The site on this bacterial YdhG-like domain-containing protein poses a problem of mixed chemistry: a helical minibinder must fit a surface where aromatic rings, charged side chains and exposed loop backbone lie close together. All structures and binding effects described here are computed, and none has been tested experimentally.

Target sequence: MNTVKPENVAEYIAGFPKETQLILEQIRTTISKTCPDAEEKISYGMPTFTHRGKVLVHFAAFKNHIGFYATPTGHEAFREEFSRYKTGKGSARFPLDEPMPLDLIDRIVKFRMK

Starting binder: SKEIEREESFSFLLYGGIYEYRRVIDNYGYSEEAERLIDEFSDPMRKEIKDRFGITLNKDQFLKLIEEY

A model of the two together, with the target as the first chain:
């Protein structure tokens, strides 16, 4: 489906298959619980969470993985935990057919809040 | 620090590029339609990089850069 860019995270999530929606909601809920005063929005077509004007993380769903973007400094801080995943300079790919590393996401968000 | 914030802003722009790239490839494969769609998102992003960060990238350089992120 060639969709218009979503205006908010709820619209973004609604555009995926149900199994993927559940995973995206798990990630969304984890971030919101970790940082209750974070604001969620769409930046660069992706769910984005900010805290006090600073971006915490981006994430996006792809066909077979979640792309998780925590910046190069966030990625560097958790290099060992990211080593089991395919990674870029500030990104990691979490396969959809594996449990989401929600505890790691929680710790990354806490790191970025500091 | 302003240096860290600038680097983070740059990397978030690049994350937008990788998202658009993967979305195009996931939907259209490596096709002529995908190449056209890549031009459509990469041209304005490359202009933004030049305008905000003073870095001039051609299409191939931009695409190589986002593959790393």

Each round makes swaps in the binder and is compared with the baseline, the best design so far.

Round 1 combines F12K, L13W and Y28Q in helix 1. Phe12 rests on target Val55, His58 and Thr71, Leu13 meets target Tyr44, and Tyr28 has no steady contact. Carrying these swaps, the binder is predicted to bind less well than the start. No reliable pose emerges, so the cause is unresolved.

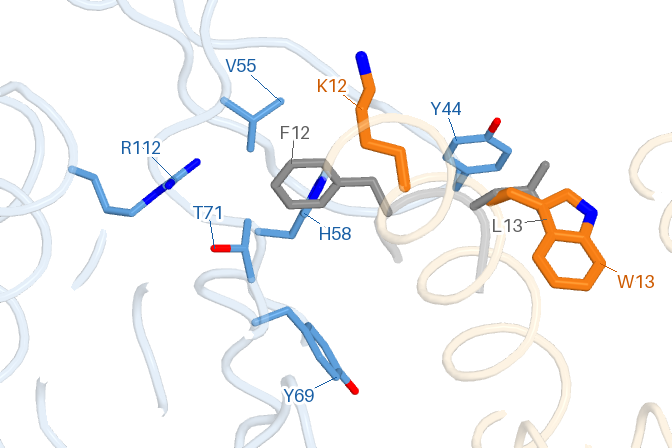
F12K and L13W near target Tyr44, Val55 and His58, with old side chains gray, new ones orange and target residues blue. Throughout, dashed lines are the polar contacts of just the one model drawn; the text follows the consensus of the predictions, so the two can differ.

Round 2 makes R22E in helix 1, where Arg22 lies against target Phe62 and near target Arg93. The predicted binding is greatly improved, and this becomes the baseline. Glu22 keeps the ring contact and adds a salt bridge to target Arg93 and a hydrogen bond to target His65. Turning repulsion into attraction probably explains the gain, although contacts elsewhere also shift.

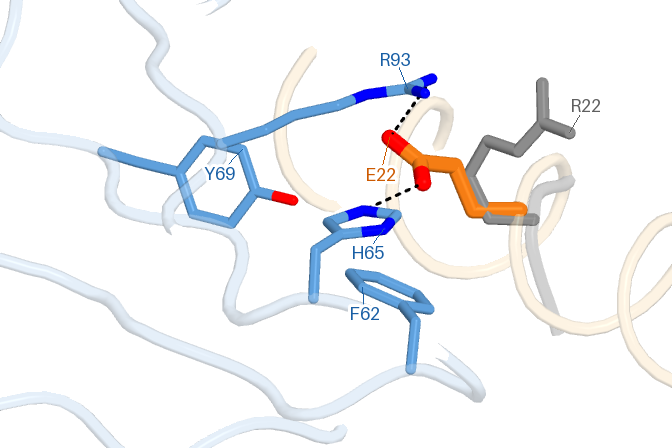
R22E with target Phe62, His65 and Arg93.

Round 3 pairs G16F in helix 1 with E68L in helix 3. Gly16 grazes target Tyr44 and Met46, and Glu68 shares a backbone hydrogen bond with target Lys89. Against the target, the pair makes for a worse predicted binder. Phe16 reaches Tyr44, but Leu68 loses the backbone bond, and either swap could be responsible.

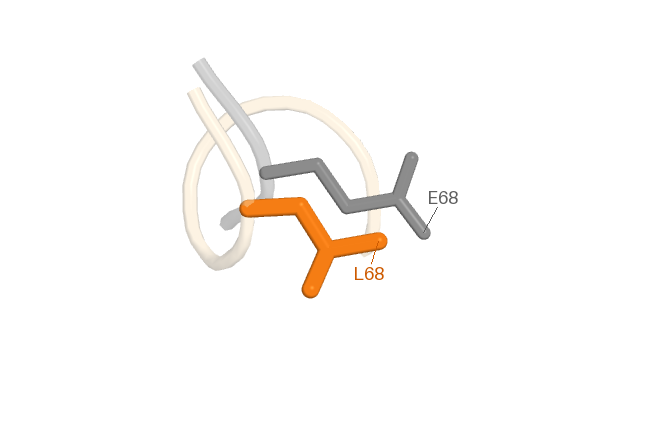
E68L, with no target residue close enough to draw.

Round 4 introduces L13V and M45L. Leu13 now only brushes target Tyr44, and Met45 in helix 2 has no steady partner. With both swaps, the binder improves in modelled binding and becomes the baseline. Val13 stays peripheral, while Leu45 settles against Tyr44 and binder Glu48 hydrogen-bonds to it. The gain plausibly comes from helix 2 engaging this tyrosine.

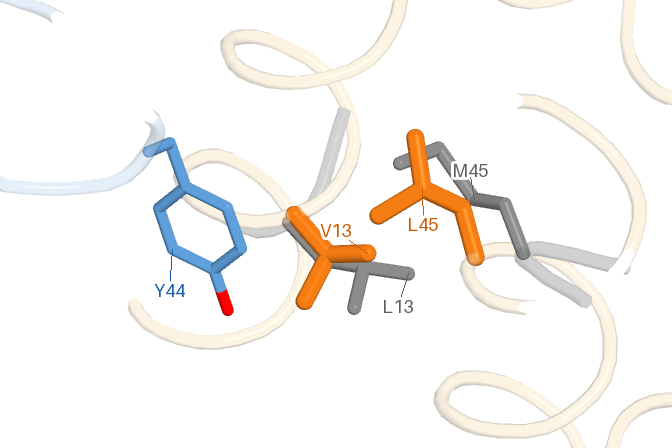
L13V and M45L with target Tyr44.

Round 5 tests V24T at a helix 1 position without lasting target contact. The prediction is essentially unchanged, and the baseline stands. Thr24 also finds no partner, which probably explains the indifference.

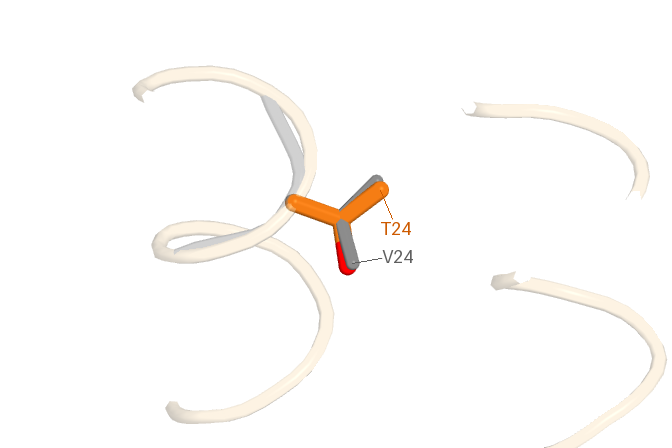
V24T, with no target residue near enough to show.

Round 6 combines F12M and G16L. Phe12 contacts target Val55 and His58, while Gly16 skims target Tyr44 and Met46. Together they make for a far worse binder in the model. Met12 trades Val55 for target Ser43 and Tyr44, Leu16 also presses on Tyr44, and binder Glu48 loses its hydrogen bond there. Crowding around the tyrosine is a possible cause.

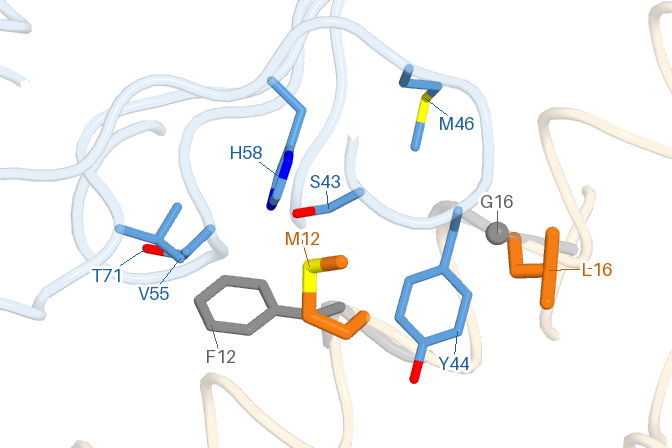
F12M and G16L with target Ser43, Tyr44, Val55 and His58.

Round 7 makes E22D and L37Q. Glu22 engages target Phe62, His65 and Arg93, and Leu37 in helix 2 touches target Met1. Carrying both, the binder is expected to bind more weakly. Asp22 keeps the salt bridge but misses His65, perhaps because it is one carbon shorter. Gln37 largely releases Met1, which may also contribute.

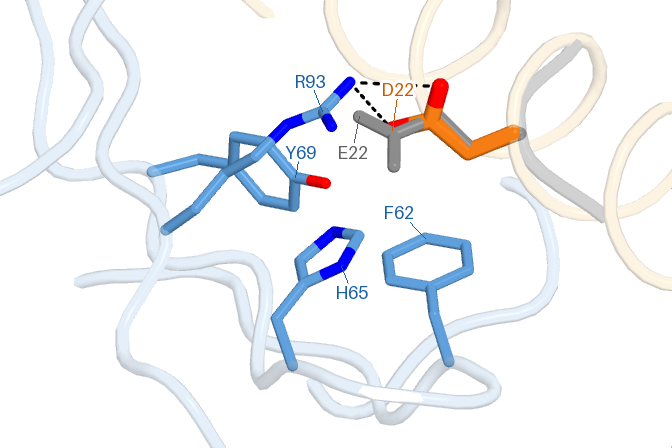
E22D with target Phe62, His65 and Arg93.

Round 8 changes the same glutamate alone, with E22A. The computed binding is greatly weakened. Ala22 still touches target Phe62 but bonds with neither His65 nor Arg93. This suggests that the carboxylate is valuable in itself, beyond the removal of the original positive charge.

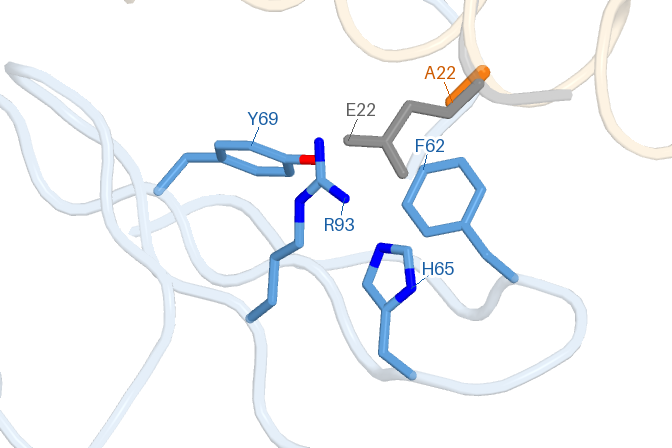
E22A with target Phe62, His65 and Arg93.

Round 9 pairs E8A in helix 1 with Y69R at the C-terminus. Glu8 touches target Thr71 and forms a salt bridge with target Arg112, while binder Tyr69 lies along target Pro72, Lys89 and Gly90. These swaps make for a much poorer predicted binder. Ala8 forfeits the salt bridge, and Arg69 brings positive charge beside Lys89. Both electrostatic changes look unfavorable, but their shares cannot be separated.

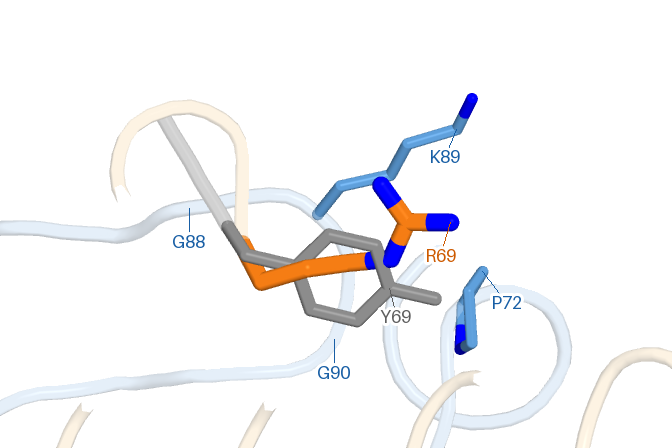
Y69R with target Pro72, Lys89 and Gly90.

Round 10 makes Y19I in helix 1. Tyr19 nestles among target Tyr12, Gly45, Met46, Ala60 and Phe62 and hydrogen-bonds to the Gly45 backbone. With this swap, the binder is severely impaired in modelled binding. Ile19 touches only target Met46, Phe62 and Tyr69, and binder Glu48 loses its bond to target Tyr44. Some combination of these changes may be responsible.

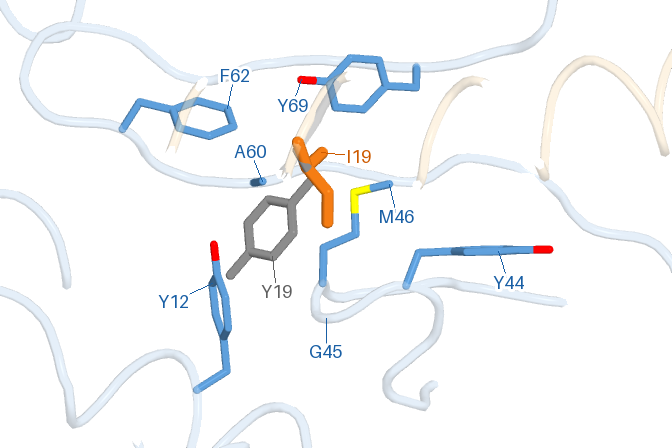
Y19I with target Tyr12, Gly45, Met46 and Phe62.

Round 11 replaces the same tyrosine through Y19T. The predicted binding is about level with the baseline, which keeps Tyr19. Thr19 touches the same residues as Ile19, so losing the ring cannot alone explain the previous result. The binder's Glu48 bond survives here, but the contacts at position 19 leave the difference unexplained.

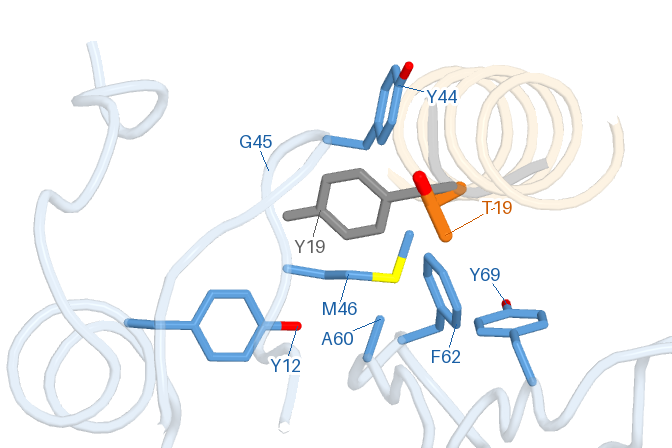
Y19T with target Met46, Phe62 and Tyr69.

Round 12 combines F10L, S11A and F12S in helix 1. Phe10 has no steady contact, Ser11 grazes target Pro72, and Phe12 rests on target Val55 and His58. The trio makes for a better predicted binder and is carried forward. Leu10 remains uninvolved, Ala11 sits against Pro72, and Ser12 hydrogen-bonds to His58. Binder Glu8 and Val13 also gain contacts with target Thr73 and Tyr44, respectively. Smaller side chains may let the helix seat better, though no single swap can be credited.

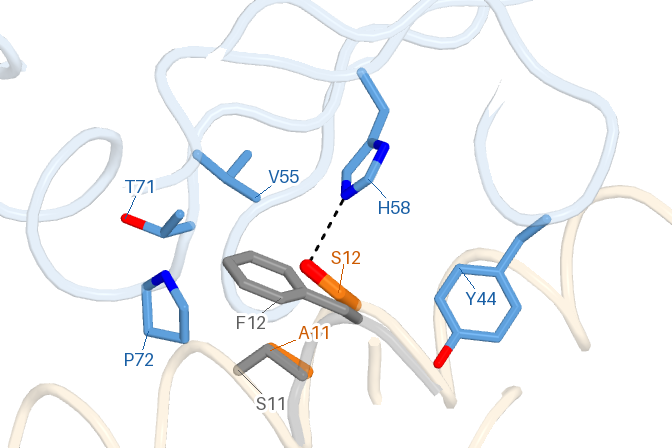
F12S and S11A with target Val55, His58 and Pro72.

Round 13 introduces G16F, Y19L and E48V. Gly16 lies lightly against target Tyr44 and Met46, Tyr19 occupies the patch around target Gly45, and Glu48 bonds to Tyr44. Carrying all three, the binder is predicted to bind far more weakly. Phe16 and Leu19 both contact Tyr44, the Gly45 hydrogen bond disappears, and Val48 disengages. The added nonpolar contact apparently fails to replace what is lost.

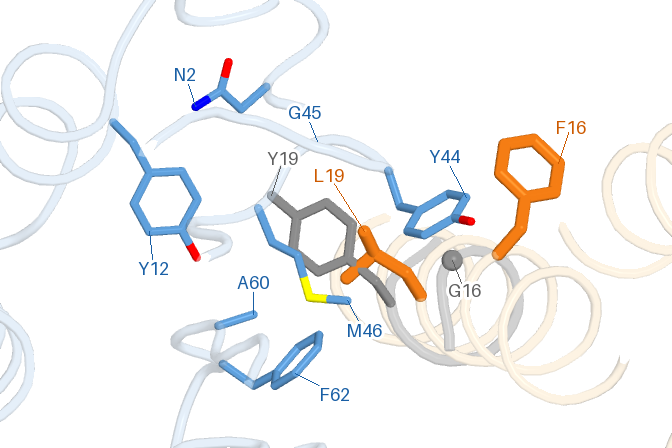
Y19L and G16F with target Tyr44, Gly45, Met46 and Phe62.

Round 14 tests E68Y, where Glu68 holds target Lys89 backbone to backbone. The computed binding is about the same, so Glu68 stays. Tyr68 preserves the bond and adds packing against Lys89, suggesting that the main chain matters more here than extra side-chain contact.

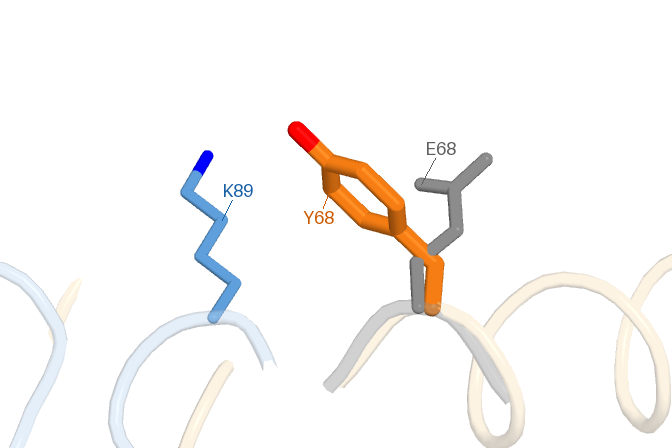
E68Y with target Lys89.

Round 15 pairs S12Q with E48T, replacing residues that hydrogen-bond to target His58 and Tyr44, respectively. The pair makes for a far worse binder in the model. Gln12 keeps the His58 bond and reaches target Val55, whereas Thr48 loses contact. Weaker engagement of Tyr44 is a likely factor, though contacts also rearrange around binder Tyr15.

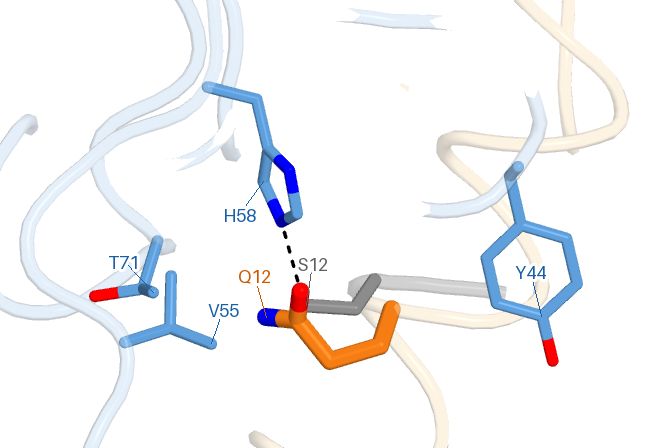
S12Q with target Val55 and His58.

Round 16 makes Y15I in helix 1. Tyr15 lies against target Tyr69, Thr71 and Gly90 and hydrogen-bonds to the backbone of target Lys89 and Gly90. With this swap, the binder is impaired in predicted binding. Ile15 retains only target Tyr69, and binder Ser12 loses target His58. Isoleucine presumably falls short because it lacks the reach and hydroxyl needed to hold the loop.

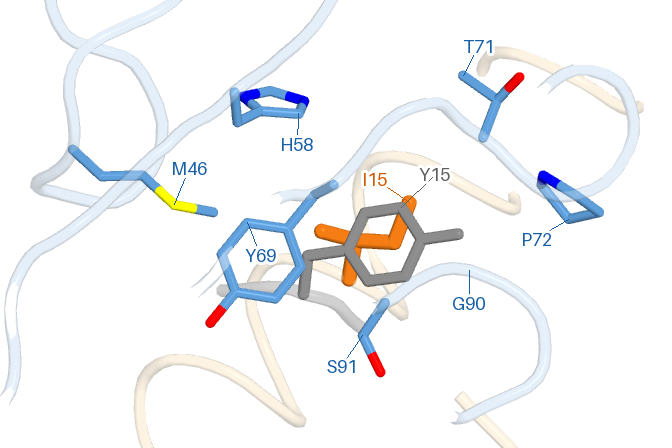
Y15I with target Tyr69, Thr71 and Gly90.

The best design is that of round 12, which carries F10L, S11A, F12S, L13V, R22E and M45L. Its interface is confidently modelled, and it is predicted to bind far better than the start.

Final binder: SKEIEREESLASVLYGGIYEYERVIDNYGYSEEAERLIDEFSDPLRKEIKDRFGITLNKDQFLKLIEEY

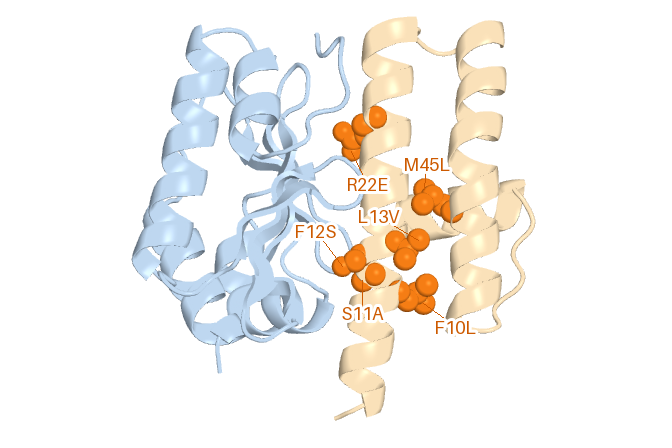
The final complex, with the target pale blue, the binder pale orange and side chains that differ from the start as orange spheres.

The predictions favor a binder whose first helix meets the target's arginines with acidic side chains. The clearest case is glutamate at position 22, which reaches both target Arg93 and His65; Glu8 similarly pairs with target Arg112. Tyrosine is favored at 15, where it bonds to loop backbone. Tyrosine also suits 19, where threonine is tolerated and isoleucine is not. On the evidence of combined swaps, the models prefer small residues at 11 and 12, Leu45 and Glu48 around target Tyr44, and an intact backbone bond from position 68 to target Lys89. They disfavor positive charge or alanine at 22 and, less certainly, arginine at binder position 69, bulk at 16 and loss of the glutamate at 48.